Mutations in a minibinder against a Brachyspira PqqD family chaperone

The target was a PqqD family peptide modification chaperone from Brachyspira, or possibly one domain of it.

Target sequence: MDKKNDNILDNFLKEKDEHNFVLYVPEIIHTNWKINEKGRVLLILETNNPITKISAWLLKKKINKDIEFDELSTSAWLSIDGERCIFEIARLQKAKTDDSFKDALIRLIQFMHYIANRRWIKYKKVKSKEEVDISKL

Starting binder sequence: SELVEELMAILRDMMRTFREEAENSGGGDSADVEAFRRMIRFFAQLVRQVAREEAEEEEEDDDD

A model of the two together, with the target as the first chain:
């Protein structure tokens, strides 16, 4: 990475905080999950509603099954505490893999897209640039 | 390159998903839509930066 070159992240951070996706703070809204015996996140999707179970059985439909996250997805999910923004979560992920921050961020955004698309998270607020220490990367 | 092609595929999926959400929700929550739009714009700029950096590295490698 060129230290004197305009980093695309630096360009985005010159904009309003609301325009800066890496300042957005995700929050887990699918609260029915646990850590299994392997230390991985198990997202529990099975319904306890007996009407839904009876309907699926009668119609021969499969209902959603629990999902076990792999090691990196588990780390990312557990880093979502409702206080860290995307940038801060990516910094924690970088430490896990020895990847560059850019690569860690790319991988994290893909994961965030996956879980947001399934409505397992929402974005609760946008941090200010002053709250996040960008210089320590 | 293979990396840039892979990233472009992810970006296309994001854009397709965004269109589907707009159709299904009839507009949706503006905060959720704005977050999704900002994600796509940010990711697109990251892909452009990766492509630019790869082109610069190839020029340096060809300097023999």
């Amino acid at each position: 990475m060129d230290k004197k070159n305009d980093n695309i992240l630096d360009n985005f951070l010159k904009e309003k905080d609301e325009h800066n996706f890496v300042l957005y703070v995700p929050e887990i809204i699918h609260t029915n999950w646990k850590i299994n015996e392997k230390g991985r996140v198990l997202l529990i999707l099975e319904t306890n509603n007996p009407i839904t179970k009876i309907s699926a059985w009668l119609l021969k439909k499969k209902i959603n099954k629990d999902i076990e996250f792999d090691e990196l997805s588990t780390s990312a999910w557990l880093s979502i505490d409702g206080e860290r923004c995307i940038f801060e979560i990516a910094r924690l992920q970088k430490a896990k893999t020895d990847d560059s921050f850019k690569d860690a961020l790319i991988r994290l955004i893909q994961f965030m897209h996956y879980i947001a698309n399934r409505r397992w998270i929402k974005y609760k607020k946008v941090k200010s640039k002053e709250e996040v220490d960008i210089s320590k990367l | 390159s293979e990396l840039v092609e892979e990233l472009m595929a992810i970006l296309r999926d994001m854009m397709r998903t965004f269109r589907e959400e707009a159709e299904n929700s009839g507009g949706g929550d503006s905060a959720d839509v704005e977050a999704f739009r900002r994600m796509i714009r940010f990711f697109a700029q990251l892909v452009r930066q990766v492509a630019r950096e790869e082109a610069e590295e190839e020029e340096e490698d060809d300097d023999d």

Nothing was measured experimentally; all structures and outcomes described here are computed predictions.

Step 1 introduced E6N and M39Q into the starting binder, and the variant was predicted to bind far worse. It could not be placed reliably on the target. Binder Glu6 had made no lasting contact, whereas Met39, in the second helix, had rested against target Phe21, Ile109 and His113. A polar amide probably suited this largely hydrophobic patch poorly, although the mutations were not tested separately.

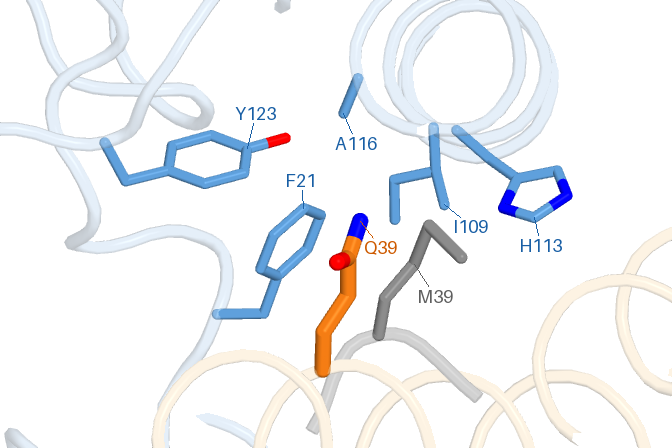
M39Q beside target Phe21, Ile109, His113, Ala116 and Tyr123, with the old side chain in gray, the new one in orange and target residues in blue. Dashes in these pictures mark polar contacts in a single prediction; the text counts only contacts that most of the models share.

In step 2, E21Q and D32M came out ahead in the prediction. Binder position 21, in the first helix, exchanged a salt bridge to target Arg119 for hydrogen bonds to Arg119 and Asn117, including the latter's backbone. In the second helix, Asp32 had lacked a stable partner, while Met32 packed against target Lys122 and Tyr123. Either the hydrogen bonds or the added nonpolar contact could have helped. This variant became the best design so far.

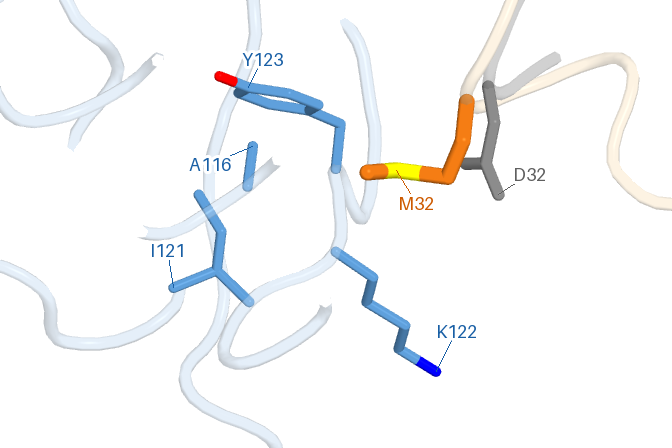
D32M with target Ala116, Ile121, Lys122 and Tyr123.

Step 3 combined M14A and F36L, which were expected to reduce affinity. Binder Met14 and Phe36 had met target His113 from different helices, and their smaller replacements only grazed it. Enclosing the histidine ring appeared to require bulk at one or both positions, and neither mutation was kept.

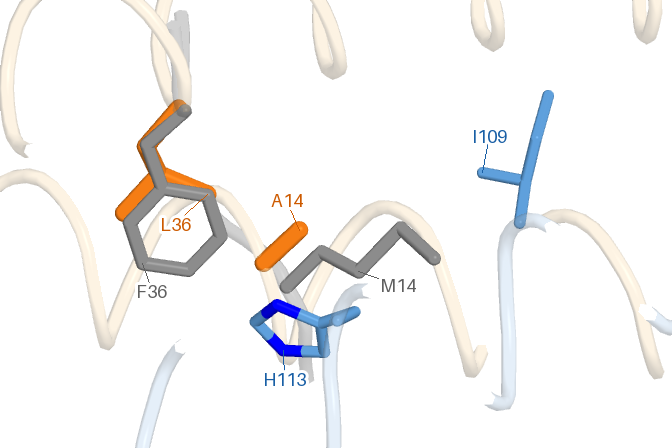
M14A and F36L near target Ile109 and His113.

I10K, D29S and F42M, in step 4, fell far behind in the prediction. No dependable binding mode emerged. Previously, binder Ile10 had lain against target Gln110, the loop residue Asp29 had paired with target Arg119, and Phe42 had covered target Val22, Leu105 and Ile109. With packing and charge altered together, the cause could not be assigned to one site.

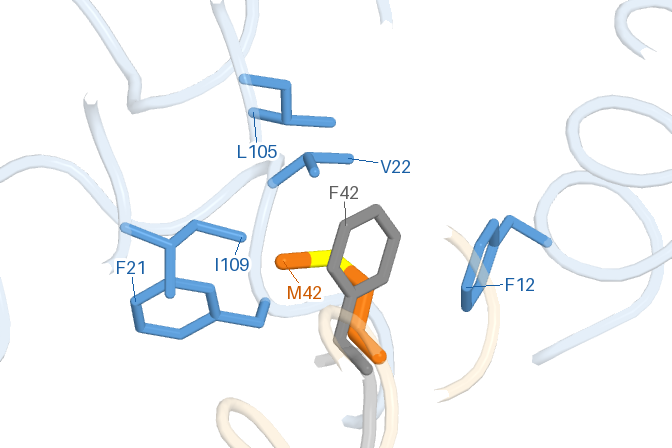
F42M laid onto the earlier design's pose, with target Phe12, Phe21, Val22, Leu105 and Ile109.

Step 5 paired Q21E with F42L and was predicted to be strongly deleterious. The binder's position became uncertain. Q21E restored the starting glutamate in place of the amide that had bonded to target Asn117 and Arg119, while F42L put a smaller side chain against target Val22, Leu105 and Ile109. The interface may have been unable to absorb both changes at once, but their individual costs were unresolved.

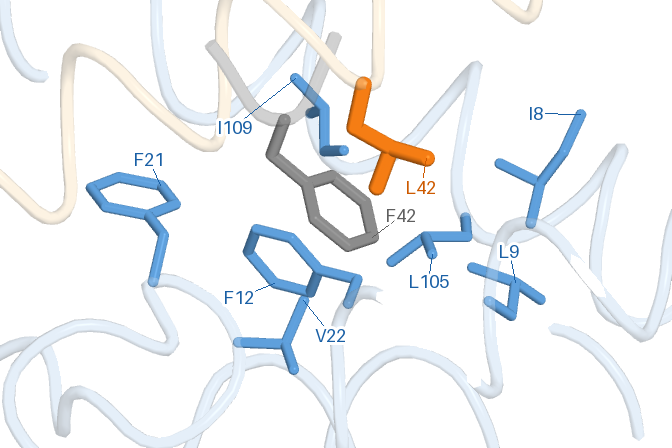
F42L among target Ile8, Leu9, Phe12, Phe21, Val22, Leu105 and Ile109.

For T17A and E53G, in step 6, a large reduction in affinity was expected. Binder Ala17 kept little of the threonine's contact with target His113 and Asn117. Gly53 lost both the salt bridge to target Lys102 and the packing against Lys4, and binder Gln49 no longer bonded to the Lys4 backbone. Removing an acid from between these lysines plausibly loosened that end of the second helix, which glycine could also have destabilized.

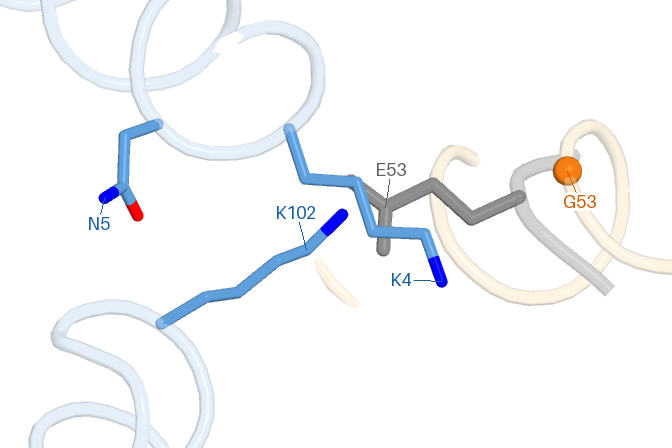
E53G with target Lys4, Asn5 and Lys102.

Step 7 brought in Q21Y, M39R and E57Q, and predicted binding was far worse. There was no trustworthy pose to inspect. Binder Glu57 had only brushed target Lys4, so the likelier causes were loss of the Gln21 amide near target Asn117 and the arrival of a charged arginine where Met39 had covered target Phe21, Ile109 and His113.

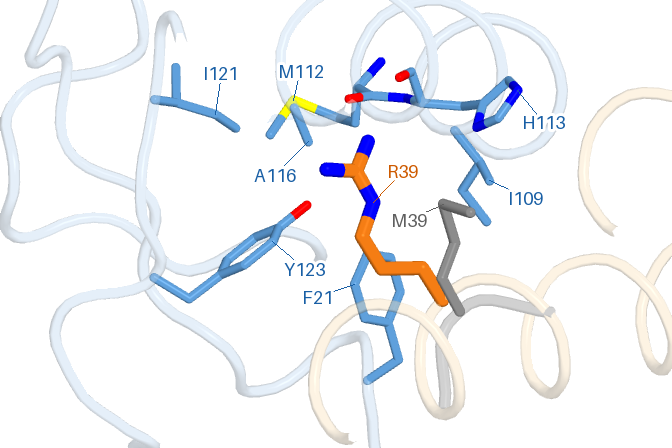
M39R overlaid on the earlier design's pose, with target residues including Phe21, Ile109, Met112 and His113.

In step 8, S25N and M39F came out behind in the prediction. Binder position 25 stayed free of steady contacts. Phe39 retained target Phe21 and Ile109 but left His113 for Phe12 and Val22, and the binder shifted. New contacts formed, including binder Met32 with target Tyr24, but binder Ala35 lost target Tyr123, Arg38 lost its hydrogen bond to target His19, and Phe42 lost target Val22. Hydrophobicity alone thus seemed insufficient at position 39, where flexible methionine probably fitted better than a rigid ring.

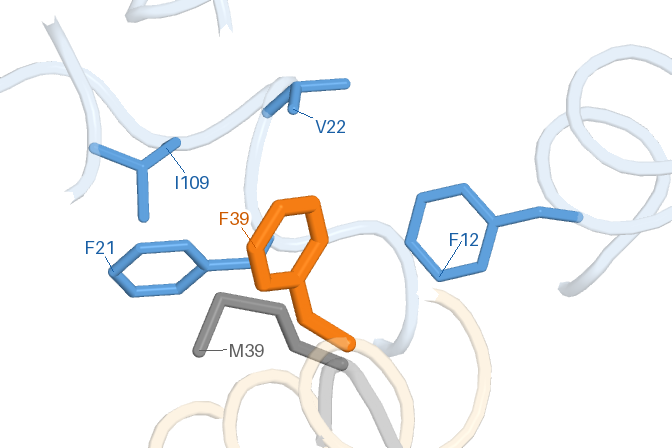
M39F with target Phe12, Phe21, Val22 and Ile109, the old binder laid onto the new pose.

M32Y, E53K and E56D were predicted to be highly deleterious in step 9. Binder Tyr32 left target Lys122 and Tyr123 to lie against Ala116 and Arg119, bonding to the Ala116 backbone. Binder position 56 had no steady partner before or after. Lys53 lost the glutamate's contacts with target Lys4 and Lys102, and the bond from binder Gln49 to Lys4 again disappeared. Loss of the acid was a plausible cause shared with step 6, here perhaps compounded by charge repulsion.

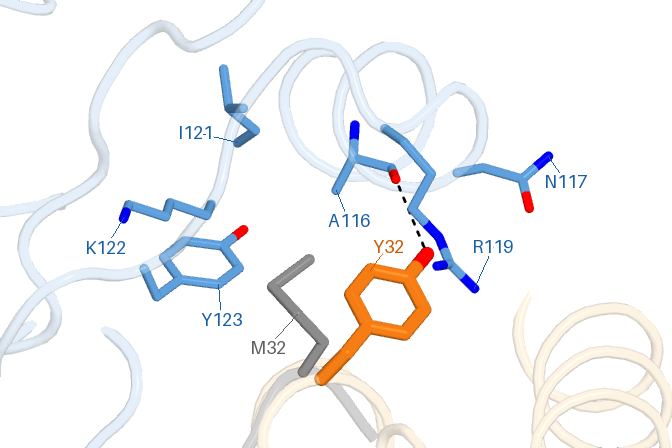
M32Y beside target Ala116, Asn117, Arg119, Ile121, Lys122 and Tyr123.

Step 10 tested S25N, M32E and F42E, which were expected to reduce affinity sharply. The complex was no longer well defined. Carboxylates replaced binder side chains that had packed against target Lys122 and Tyr123 (Met32) and target Val22, Leu105 and Ile109 (Phe42). The latter patch seemed especially unsuitable, as it offered nothing to offset the cost of stripping water from a charge.

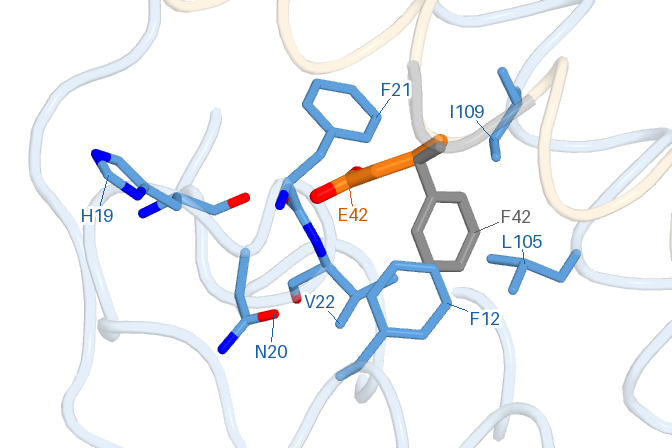
F42E placed on the earlier design's pose, with target residues including Phe21, Val22, Leu105 and Ile109.

In step 11, T17S, R38M and V50M together were predicted to be neutral. Binder Ser17 scarcely reached target His113 and Asn117. Met38 gave up the hydrogen bond to target His19 but still packed against His19 and Tyr24, and added Phe21. Binder Met50 engaged target Lys102 and Ile106 more fully than valine had. Elsewhere, binder Met32 gained target Ala116, while Gln49 lost its bond to target Lys4. Gains and losses may have cancelled, and the step 2 variant remained the best design so far.

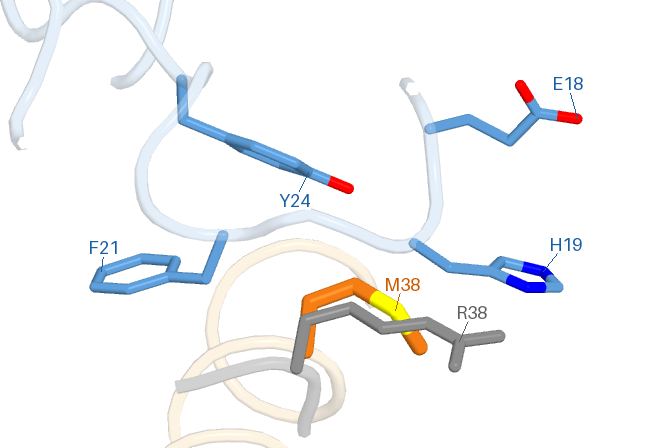
R38M with target Glu18, His19, Phe21 and Tyr24.

M39Q and F42Y, in step 12, came out far behind in the prediction. No reliable arrangement of the complex was found. Both mutations added polar groups at binder positions that had together covered target Phe21, Val22, Leu105, Ile109 and His113. The result was consistent with a need for nonpolar packing there, though M39Q, also present in step 1, obscured any separate effect of the tyrosine.

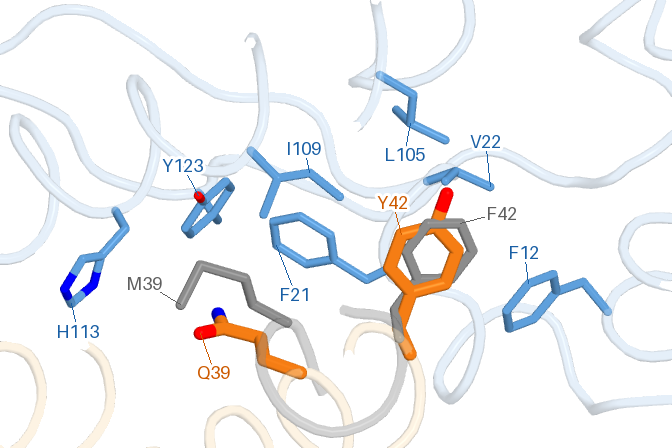
F42Y and M39Q laid onto the earlier design's pose, with target residues including Phe21, Val22, Leu105, Ile109 and His113.

Step 13 introduced L7N and L46M, and the variant was predicted to bind worse. Binder Asn7 lost the leucine's contact with target Ile106. Leu46 had reached target Ile8, Lys102, Leu105 and Ile106, of which Met46 kept only Lys102. The binder moved, bringing Met14 onto target Ile109 and Gln110 while taking Ala35 off target Tyr24 and Tyr123. Poorer coverage of the aliphatic surface around target Ile106 was a likely explanation.

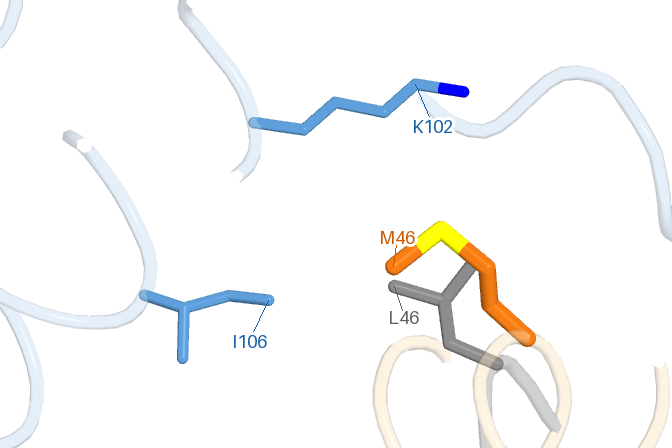
L46M near target Lys102 and Ile106, with the old binder superimposed on the new pose.

R38G and E53D, in step 14, were expected to reduce affinity greatly. The binder had no well-supported placement. Glycine removed the side chain that had contacted target His19 and Tyr24, and may have weakened the second helix. Aspartate preserved the charge at binder position 53 but, being shorter, might not have reached target Lys102 as well. Either change could have accounted for the result.

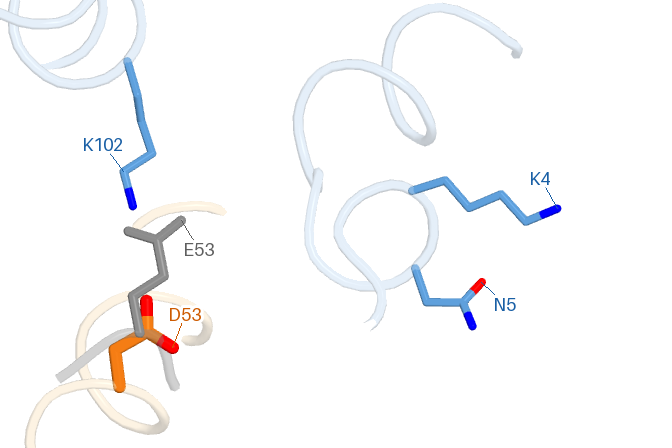
E53D beside target Lys4, Asn5 and Lys102.

Step 15 combined R38A and Q45F, which were predicted to be beneficial. Binder Ala38 lost the hydrogen bond to target His19 but sat against Phe21 and Tyr24. Where Gln45 had made no lasting contact, Phe45 lay across target Asn7, Ile8 and Asn11, and binder Gln49 moved its hydrogen bond from the target's Lys4 backbone to Asn7. The ring plausibly widened the buried surface while alanine preserved the helix, although neither effect was isolated. Both mutations were carried forward into the best design so far.

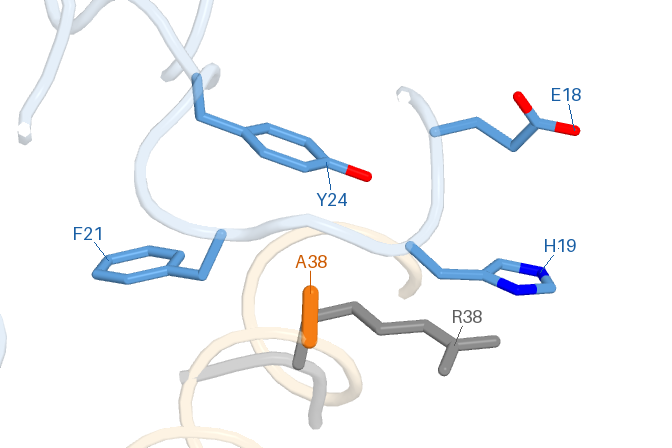
R38A near target Glu18, His19, Phe21 and Tyr24.

In step 16, A35I, R41P and F45K fell far behind that design in the prediction. The binding mode was unresolved, and each mutation had a possible cost. Isoleucine could have crowded the space where binder Ala35 met target Tyr24 and Tyr123. Binder Arg41 had only skimmed target Glu15 and His19, but proline would tend to break its helix. Lysine removed the ring that had covered target Asn7, Ile8 and Asn11.

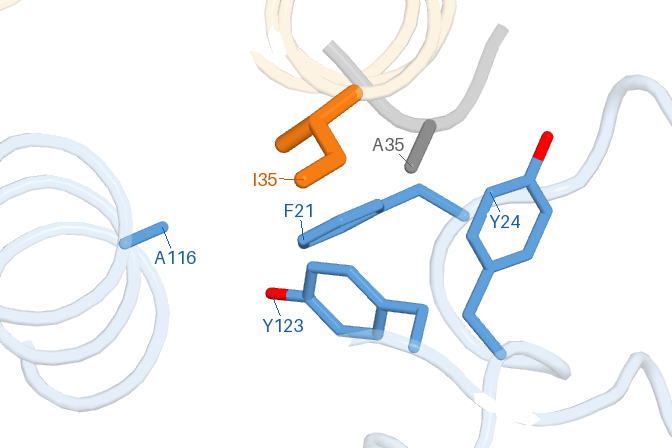
A35I with target Phe21, Tyr24, Ala116 and Tyr123.

L46R and E53W, in step 17, were predicted to be severely deleterious. The variant could not be positioned with confidence. Arginine put a charge where binder Leu46 had packed against target Ile8 and Ile106, and tryptophan could not reproduce the salt bridge from Glu53 to target Lys102. Both replacements appeared chemically mismatched to their surroundings.

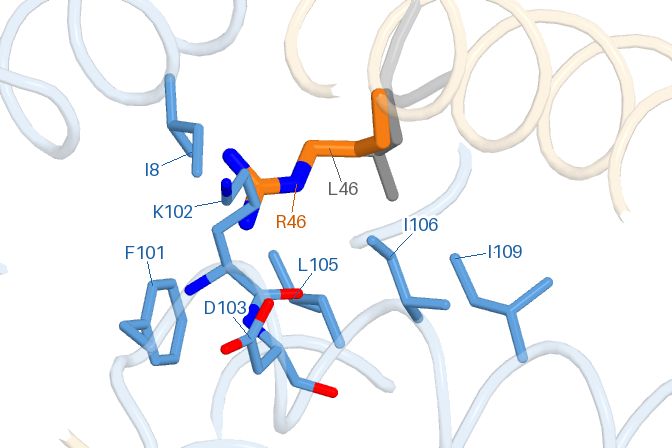
L46R overlaid on the earlier design's pose, with target residues including Ile8, Lys102, Leu105 and Ile106.

Step 18 introduced L3R, A31V and F42L, which were expected to enhance affinity and were retained. Binder Arg3 formed a salt bridge with target Asp103, where leucine had lacked a partner, and Val31 made fuller contact with target Tyr123 than alanine had. Leu42 kept target Phe21 and Ile109 but released Val22 and Leu105, the latter being taken up by binder Leu46. F42L had also been part of the unfavorable step 5. Here Gln21, Phe45 and the new contacts may have made it tolerable, so the leucine itself was not shown to be an improvement.

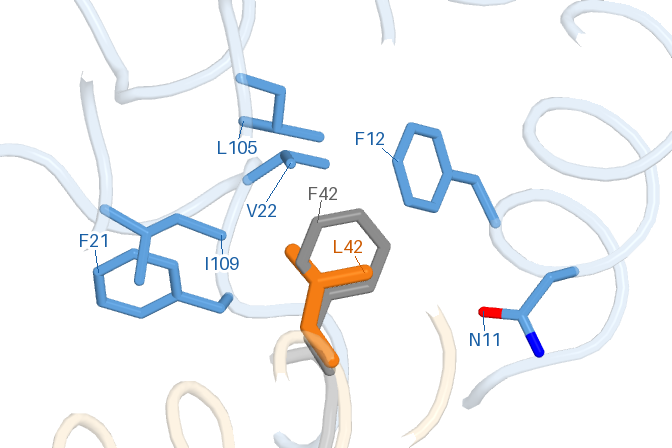
F42L among target Asn11, Phe12, Phe21, Val22, Leu105 and Ile109.

The step 18 variant was the best design overall. It carried L3R, E21Q, A31V, D32M, R38A, F42L and Q45F, had a confidently modelled interface, and was predicted to bind far better than the starting design.

Final binder sequence: SERVEELMAILRDMMRTFREQAENSGGGDSVMVEAFRAMIRLFAFLVRQVAREEAEEEEEDDDD

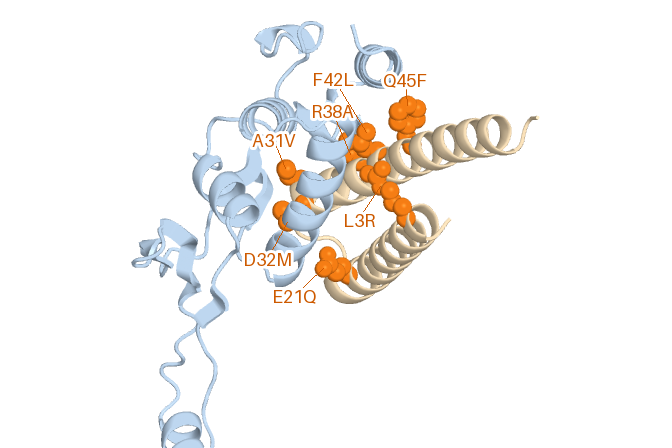
The whole final complex, with the target in pale blue, the binder in pale orange and side chains that differ from the start as orange spheres.

Taken together, the predictions favored a nonpolar face along the binder's second helix, although every step changed several residues and the preferences at single positions were therefore inferred. At its center, flexible Met39, leucine or phenylalanine at 42, Phe43 and Leu46 covered target Ile8, Phe21, Leu105, Ile106 and Ile109. An aromatic ring at binder position 45 extended this face toward target Asn7 and Asn11. Toward the other end, small Ala35 and nonpolar Val31 and Met32 met target Tyr123, while bulky binder Met14 and Phe36, together with Thr17, surrounded target His113. Binder position 38 accommodated arginine, methionine or alanine.

Around this core, the predictions favored complementary polar groups: glutamate at binder position 53 for target Lys4 and Lys102, glutamine at 21 for target Asn117, and arginine at 3 for target Asp103. Binder Arg41 also paired with target Glu15 in the final model. The features to avoid, judging from the variants predicted to bind worse, were polar or charged residues at binder positions 39, 42 and 46, a rigid ring at 39, added bulk at 35, smaller side chains at 14 and 36, replacement of Glu53, and glycine or proline within the second helix.